Fitting an antibody to a charged helix of ribosomal protein mL53

A helix that interleaves charged and hydrophobic side chains poses an awkward problem: a binder must cover the nonpolar patches without stranding the charges beside them. The site on large ribosomal subunit protein mL53 from Chytridiomycetes combined such a helix with a neighbouring strand and a short tail.

Target sequence: MLKYLDKIVVNFAPLSPKSRSARAFMQQLITDGNRVSNPKCNVVINMSDAVPKPFVEAFYTNKATLKLDTETLTAAEIAKDVNRLSKRLQLEEDIAQSG

Starting antibody Fv: VH: QVQLVQSGAEVKKPGSSVKVSCKASGYISSKFLIHWVRQAPGQGLEWIGYIISKLGLLEYNQKFKDKATITADESTNTAYMELSSLRSEDTAVYYCARILVTSNYWGQGTLVTVSS VL: DIQMTQSPSTLSASVGDRVTITCSASSSVLLVHWYQQKPGKAPKLLIYTTYDLQSGVPARFSGSGSGTEFTLTISSLQPDDFATYYCHQDLYPPWTFGQGTKVEVK

Structure prediction before any mutation:
């Protein structure tokens, strides 16, 4: 999941019921398995009661960005969406490599 | 910098076939990616399919599966699209393109006109 | 297949106007790309991944949206901006384009 990310930001109000999936997704991001895939990825957790709607921002190595409003998504759906663009970048890396 | 140069315009009769070529220059990888997109007169863009040579990847939009055949020749950095059983509704400009998430390269387009 | 529907289909505008084009997907597409096309020419990528300007594209172009609803905005229309604009999704095969929005001189 993190191989093609330079940065991923998880933004949520920690006690809000709207933030359940963002909070669960954050916990998945900090597992050893995800960190090993790209230890250099900057993972930023922004917990603030001032965040009106939870969201995730992914900044990919090719400078593409993805913003996900997470209120209506499960943690698994958030991970799947982030990974979908990562898989596309994997394919493009394979295409660009010489020999 | 990739440049894509397509073969010239074609006028064909119904029932015949046509093969459009797309030659890449400045290509730096043996894994040659080309998409085909068509635009009928006064119409929008339709994706036909793509080929990634040497990866063995070839995918068609189901709408065009029985109409178009996409191939490539890595030794000449050229992709081909053959259209079969031509009908008047196949009249369109056909583009080849190398489409990546952050960059695009398009051929100049090939007008295929199908008329009696 | 995911259908991409643009609104409006045609827009008459003057130089200096703020132009807004919307793109609605029949199901979630995560992101869209925006293309500009002038008559007789191939499409040109303006905005990739919803928000990001392609190299050489003026800052008056911007993109926004998520999920199923996306917007291209031209903050102050210039003479070079009269063209047809397409939104495009490429994460869910078959890849689909919006039907196009023609921006023409008032």
């Amino acid at each position: 999941m993190l191989k093609y990310l330079d940065k991923i930001v998880v933004n949520f109000a920690p006690l809000s019921p709207k933030s359940r999936s963002a909070r669960a997704f954050m916990q998945q991001l900090i597992t050893d398995g995800n960190r090993v895939s790209n230890p250099k990825c900057n993972v930023v957790i922004n917990m603030s009661d001032a965040v009106p709607k939870p969201f995730v921002e992914a900044f990919y190595t090719n400078k593409a960005t993805l913003k996900l409003d997470t209120e209506t998504l499960t943690a698994a759906e958030i991970a799947k969406d982030v990974n979908r663009l990562s898989k596309r970048l994997q394919l493009e890396e394979d295409i660009a490599q010489s020999g | 910098q990739v440049q894509l140069v397509q073969s010239g315009a074609e006028v064909k009769k119904p029932g015949s076939s046509v093969k459009v070529s797309c030659k890449a220059s400045g290509y730096i990888s043996s894994k040659f990616l080309i998409h085909w997109v068509r635009q009928a007169p006064g119409q929008g863009l339709e994706w036909i399919g793509y080929i990634i040579s040497k990866l063995g990847l070839l995918e068609y939009n189901q709408k065009f599966k029985d109409k178009a055949t996409i191939t490539a020749d890595e030794s000449t950095n050229t992709a081909y699209m053959e259209l079969s059983s031509l009908r008047s509704e196949d009249t369109a400009v056909y583009y080849c393109a190398r489409i990546l998430v952050t960059s695009n390269y398009w051929g100049q387009g090939t007008l295929v006109t199908v008329s009696s | 297949d995911i259908q991409m529907t643009q609104s409006p289909s045609t827009l008459s505008a003057s130089v200096g106007d703020r132009v807004t084009i919307t793109c609605s997907a029949s199901s979630s597409v995560l992101l869209v790309h925006w293309y500009q096309q002038k008559p007789g020419k191939a499409p040109k990528l303006l905005i990739y991944t919803t928000y990001d300007l392609q190299s050489g594209v003026p800052a008056r172009f911007s993109g926004s949206g998520s999920g199923t609803e996306f917007t291209l905005t031209i903050s102050s229309l210039q003479p070079d901006d009269f063209a047809t604009y397409y939104c495009h999704q490429d994460l869910y095969p078959p890849w689909t384009f919006g039907q196009g929005t023609k921006v023409e001189v008032k």

All structures and effects were obtained by computation, and none was measured in an experiment. Residues are numbered sequentially along each chain, and those without a heavy-chain or light-chain label belong to the target.

Initially, the light chain faced the strand and the helix around Arg84 and Arg88, while the heavy chain covered Glu92 to Ile95. Each mutant was made from, and compared with, the best design so far, called the incumbent.

The first mutant was light-chain p.Leu30Glu + p.Tyr92Trp. The leucine had packed against Asp81 and Arg84, and the tyrosine had lain against Arg84 and hydrogen-bonded to it. In silico, the mutant underperformed by a wide margin. No reliable binding mode emerged. Glutamate may have been repelled by Asp81, or tryptophan may have been too bulky.

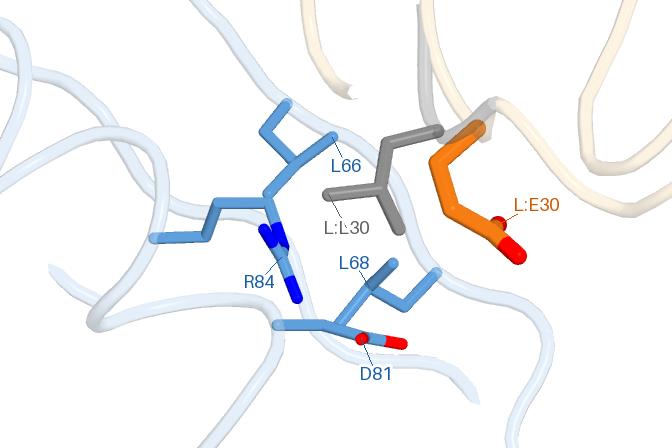
Light-chain p.Leu30Glu laid onto the earlier pose near Asp81 and Arg84, with the old side chain gray, the new one orange and target residues blue. In every panel, a dashed line is a polar contact in that particular model; only those that persist from model to model count as bonds in the text.

In heavy-chain p.Ser29Lys + p.Val101Leu, the serine had grazed Ala96, while the valine had packed against Arg88 and Glu92 and bonded to Glu92 through its backbone. This mutant outperformed the starting design in silico and became the incumbent. The leucine preserved the valine's contacts, and the lysine's backbone formed a hydrogen bond to Ser98. Either that bond or a better fit against the aliphatic stems of Arg88 and Glu92 could have helped.

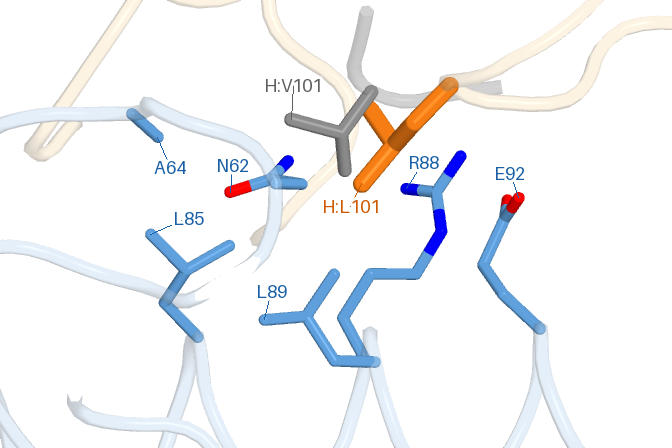
Heavy-chain p.Val101Leu among Leu85, Arg88, Leu89 and Glu92.

Light-chain p.Tyr51Phe + p.Leu91Lys replaced a tyrosine that now only brushed Thr65 and a leucine packed against Arg84 and Arg88. The pair underperformed in silico. The phenylalanine reached Lys67, and the lysine formed a salt bridge with Asp81 but also sat close to positively charged Arg84. Light-chain Asp90 and Tyr92 lost hydrogen bonds to the arginines, so the new ion pair probably cost more than it returned.

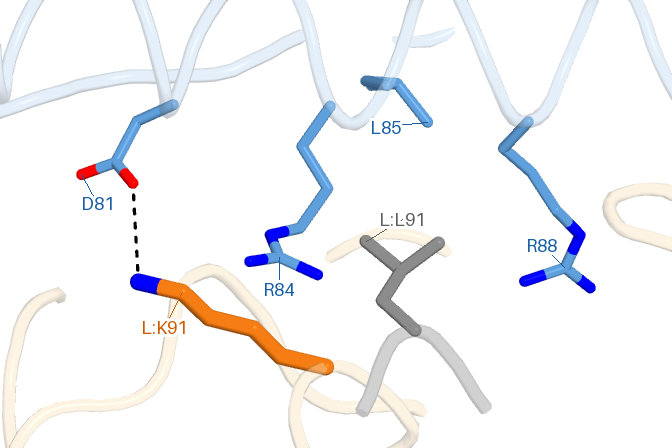
Light-chain p.Leu91Lys beside Asp81, Arg84 and Arg88.

Heavy-chain p.Leu101Lys was combined with light-chain p.Tyr51Ser + p.Asp52Trp. The leucine had rested on Arg88 and Glu92, whereas the tyrosine and aspartate had only skimmed the strand. The incumbent outperformed this mutant in silico. Although the tryptophan packed against Lys63, the serine made no lasting contact, the lysine scarcely reached Glu92, and heavy-chain Leu100 lost its packing there too. An opposite charge seemed a poor substitute for a close fit.

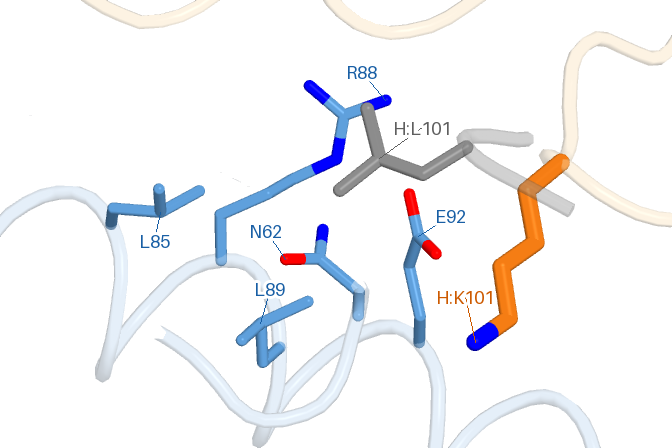
Heavy-chain p.Leu101Lys near Asn62, Arg88 and Glu92.

Heavy-chain p.Ser30Phe + p.Lys54Leu altered a serine lying against Ala96 and a lysine just touching Gly99. In silico, the result underperformed. The phenylalanine found no partner beyond Ala96, and the leucine made no stable contact. The added hydrophobic surface may simply have remained exposed to solvent.

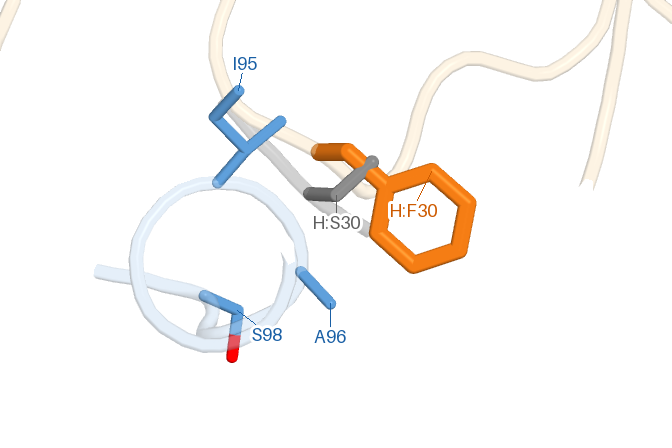
Heavy-chain p.Ser30Phe with Ile95, Ala96 and Ser98.

Another mutant joined heavy-chain p.Lys31Asn + p.Leu101Pro to light-chain p.Tyr51Phe. The lysine had hydrogen-bonded to the backbones of Asp94, Ile95 and Gln97 and packed on Ile95. The leucine had engaged Arg88 and Glu92, and the tyrosine had brushed Thr65. The mutant underperformed severely in silico. Its placement was uncertain, plausibly because asparagine lacks the reach of lysine and proline has no backbone amide hydrogen to offer Glu92.

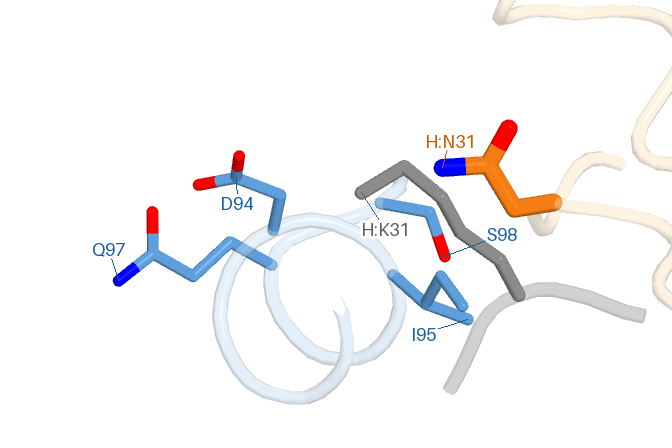
Heavy-chain p.Lys31Asn near Asp94, Ile95 and Gln97.

Heavy-chain p.Lys31Ser accompanied light-chain p.Leu30Ile + p.Leu31Gly. The lysine had held the end of the helix, while the leucines had together covered Leu66, Asp81, Arg84 and Leu85. This combination greatly underperformed in silico and could not be placed with confidence. Shortening side chains to serine and glycine probably removed support at both ends of the site.

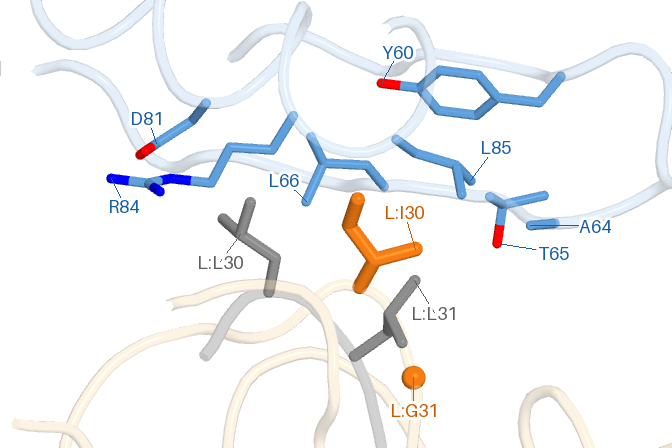
Light-chain p.Leu30Ile + p.Leu31Gly facing Leu66, Asp81, Arg84 and Leu85.

Heavy-chain p.Ile99Leu + light-chain p.Thr49Leu changed residues that had, respectively, grazed Arg88 and packed on Ala64. The mutant underperformed the incumbent in silico. Both leucines repeated the old contacts, but heavy-chain Leu101 no longer packed against Arg88. Altered side-chain shapes may have nudged that neighbour out of position.

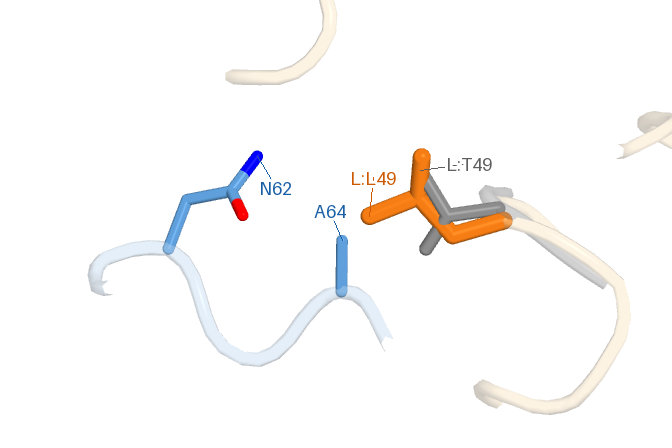
Light-chain p.Thr49Leu beside Asn62 and Ala64.

In heavy-chain p.Leu100Tyr + light-chain p.Leu30Ile, the first leucine had packed against Glu92 and Ile95, and the second against Leu66, Asp81 and Arg84. These substitutions underperformed in silico. The tyrosine added hydrogen bonds to the backbones of Glu92 and Ala96, while the isoleucine traded Asp81 and Arg84 for Leu85. However, heavy-chain Leu101 lost its Arg88 packing and its bond to Glu92, and light-chain Thr49 left Ala64. The gains apparently displaced more useful contacts.

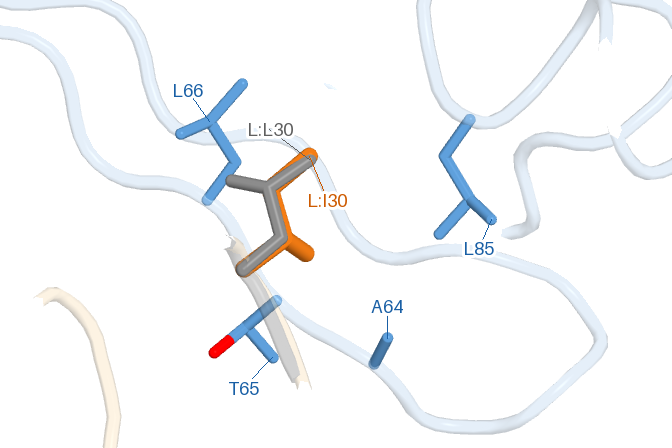
Light-chain p.Leu30Ile near Leu66 and Leu85, with the old binder laid onto the new pose.

The same leucines, with the same contacts, were replaced in heavy-chain p.Leu100Tyr + light-chain p.Leu30Val. Here the mutant underperformed heavily in silico. The tyrosine's bonds and the surrounding losses recurred, but the pose shifted and the valine reached only Leu66. Because this mutant differed from the preceding one only by valine in place of isoleucine, the further decline suggested that light-chain position 30 needed length to span strand and helix.

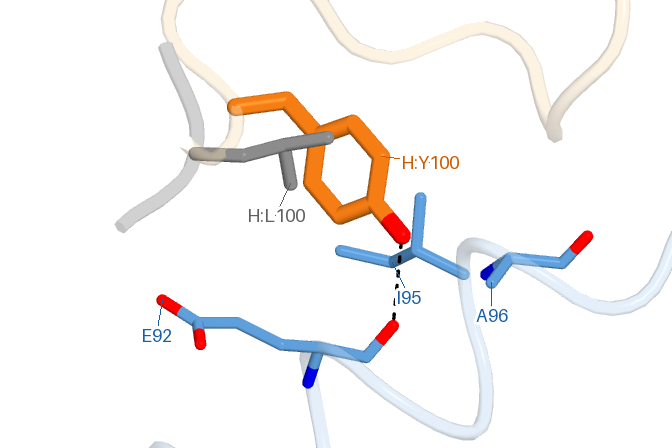
Heavy-chain p.Leu100Tyr with Glu92, Ile95 and Ala96.

Heavy-chain p.Ser30Gly was tested with light-chain p.Tyr92Phe + p.Pro93Leu. The serine had touched Ala96, the tyrosine had packed on and hydrogen-bonded to Arg84, and the proline had made no regular contact. In silico, this mutant outperformed the incumbent and replaced it. The phenylalanine kept the packing without the hydrogen bond, the glycine barely met Ile95 and Ala96, and the leucine stayed clear of the target. The contacts did not explain the gain, although glycine and the loss of proline may have let the loops relax.

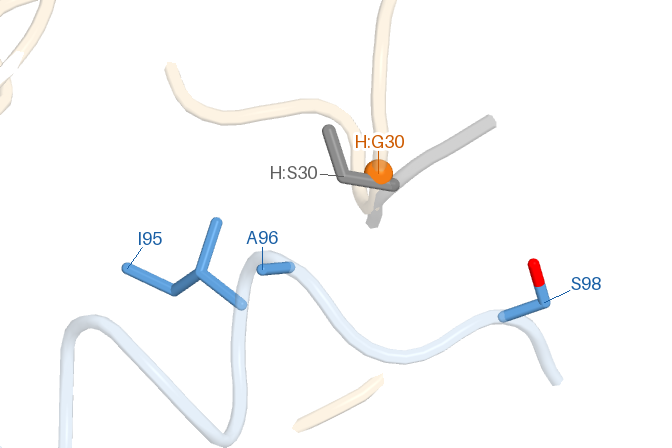
Heavy-chain p.Ser30Gly near Ile95, Ala96 and Ser98.

Heavy-chain p.Leu101His + light-chain p.Asp90Gln altered two partners of Arg88: the leucine that packed against it and Glu92, and the aspartate that formed a salt bridge with it. The pair underperformed in silico. Glutamine offered a hydrogen bond in place of the ion pair, histidine hardly touched Glu92, and light-chain Leu30 slipped off Asp81 and Arg84. A looser hold on Arg88 was a likely cause.

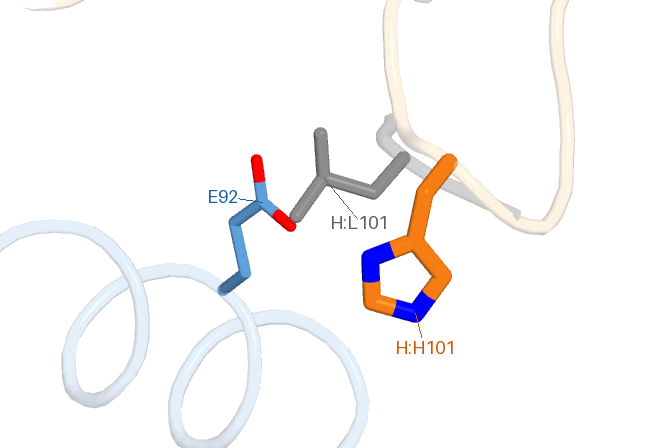
Heavy-chain p.Leu101His beside Glu92, with the old binder laid onto the new pose.

Heavy-chain p.Lys31Arg + p.Leu33Asn + p.Leu100Ile changed residues surrounding Ile95. The lysine had bonded to the backbone there, heavy-chain Leu33 had grazed Ile95, and heavy-chain Leu100 had packed against it and Glu92. In silico, the incumbent outperformed this mutant by far. No dependable pose was obtained. Arginine preserved the charge but perhaps not the geometry, and the other substitutions may have spoiled the hydrophobic fit.

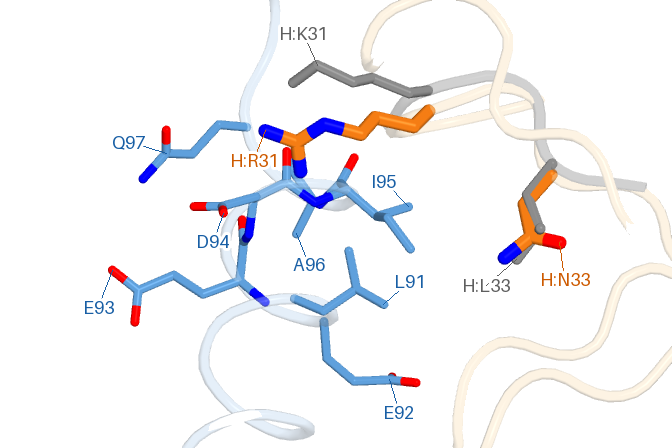
Heavy-chain p.Lys31Arg + p.Leu33Asn laid onto the earlier pose around Asp94, Ile95 and Gln97.

Heavy-chain p.Leu55Glu + p.Leu101Ile, with light-chain p.Leu91Phe, replaced leucines that had packed, in turn, on Asp94, on Arg88 and Glu92, and on Arg84 and Arg88. The mutant underperformed markedly in silico, and its binding mode was unresolved. Glutamate beside Asp94 could have introduced repulsion, while phenylalanine may have crowded the arginines.

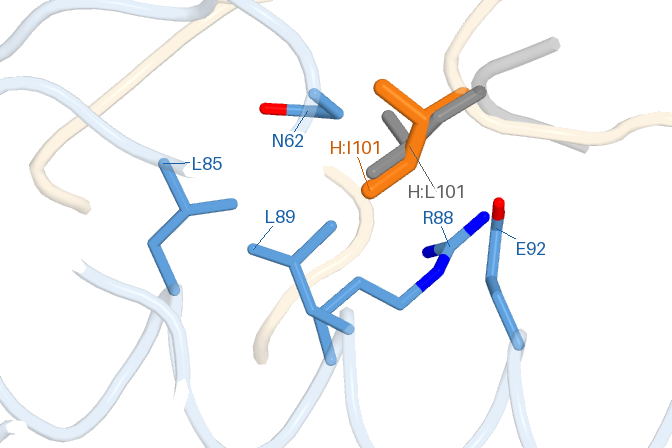
Heavy-chain p.Leu101Ile near Arg88, Leu89 and Glu92.

Heavy-chain p.Leu100Lys + p.Leu101Ile was paired with light-chain p.Phe92Gln. The leucines had covered Arg88, Glu92 and Ile95, and the phenylalanine had lain against Arg84. This set underperformed badly in silico. The isoleucine retained its predecessor's contacts and the glutamine hydrogen-bonded to Arg84, but the lysine abandoned Ile95 and only skimmed Arg88 and Glu92. Light-chain Asp90 and Leu91 also lost backbone bonds to the arginines. Exchanging nonpolar packing for polar groups probably did the damage.

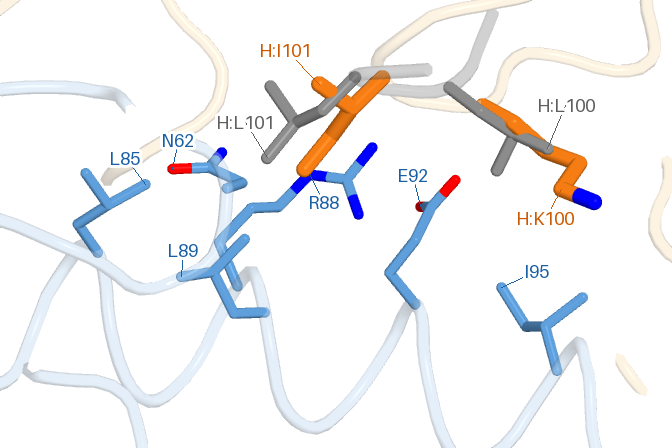
Heavy-chain p.Leu100Lys + p.Leu101Ile with Arg88, Glu92 and Ile95.

Heavy-chain p.Lys31Phe + p.Leu57Phe + p.Leu101Val replaced the lysine bonded to the end of the helix, a leucine grazing target Leu91, and the leucine on Arg88 and Glu92. In silico, the mutant underperformed sharply, yielding no trustworthy pose. Valine had been tolerated in the starting design, so suspicion fell more on the phenylalanines, particularly the one that removed lysine's hydrogen-bonding amine.

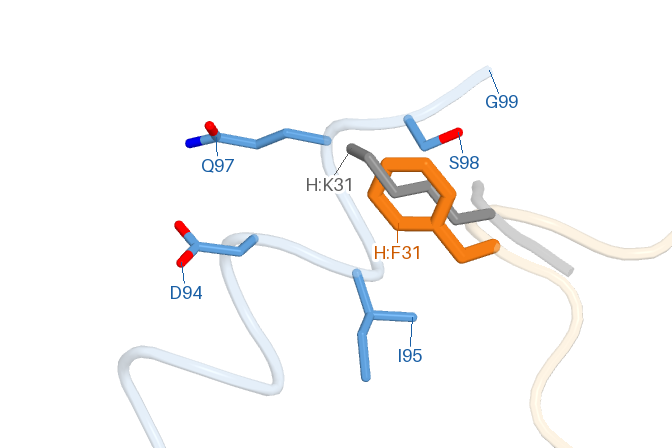
Heavy-chain p.Lys31Phe near Asp94, Ile95 and Gln97.

In heavy-chain p.Ile28Thr + light-chain p.Asp52Leu, the isoleucine had made no persistent contact, and the aspartate had lightly touched Lys63 and Ala64. This mutant outperformed the incumbent in silico and was kept. The threonine remained away from the target, while the leucine packed against Lys63. Covering that lysine's aliphatic stem may have helped, as may removing an unused hydrophobic side chain.

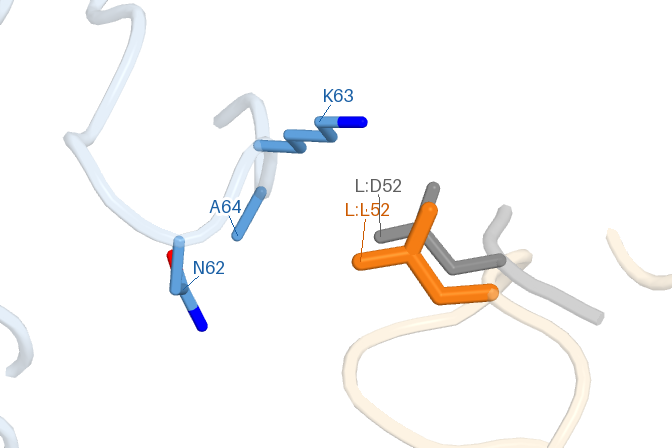
Light-chain p.Asp52Leu beside Asn62, Lys63 and Ala64.

That mutant was the best overall, far outperforming the starting design in silico with a confidently predicted interface. It carried heavy-chain p.Ile28Thr + p.Ser29Lys + p.Ser30Gly + p.Val101Leu and light-chain p.Asp52Leu + p.Tyr92Phe + p.Pro93Leu.

Final sequence: VH: QVQLVQSGAEVKKPGSSVKVSCKASGYTKGKFLIHWVRQAPGQGLEWIGYIISKLGLLEYNQKFKDKATITADESTNTAYMELSSLRSEDTAVYYCARILLTSNYWGQGTLVTVSS VL: DIQMTQSPSTLSASVGDRVTITCSASSSVLLVHWYQQKPGKAPKLLIYTTYLLQSGVPARFSGSGSGTEFTLTISSLQPDDFATYYCHQDLFLPWTFGQGTKVEVK

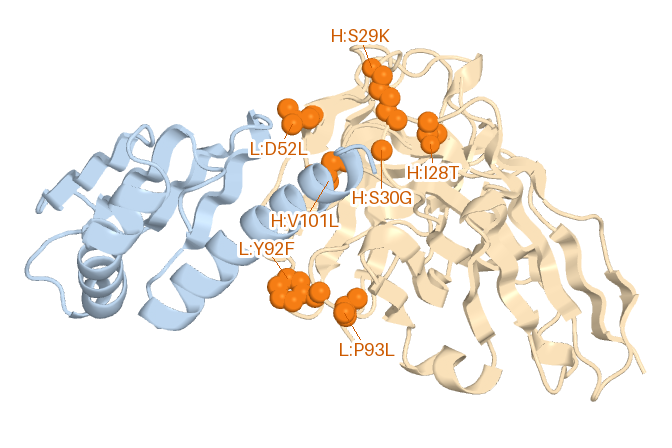
The final complex, with the target pale blue, the binder pale orange and side chains that differ from the start as orange spheres.

Because substitutions always came in groups, individual preferences remained inferences. Along the helix, the predictions favored nonpolar packing against charged side chains: heavy-chain Leu100 and Leu101 across Arg88, Glu92 and Ile95, and light-chain Leu91 and Phe92 against the arginines. Light-chain Leu30 and Leu31 supplied the length to link Leu66 with the helix. Along the strand, light-chain Thr49 met Ala64, Tyr51 hydrogen-bonded to Thr65, and Leu52 covered Lys63.

The predictions favored charge where it had a well-placed partner, with light-chain Asp90 pairing with Arg88 and heavy-chain Lys31 addressing the backbone around Asp94 and Gln97. Every mutant that replaced that lysine lost a reliable pose. They disfavored acids beside Asp81 or Asp94, lysine in place of the packing leucines, and bulkier side chains that gained contacts at their neighbours' expense.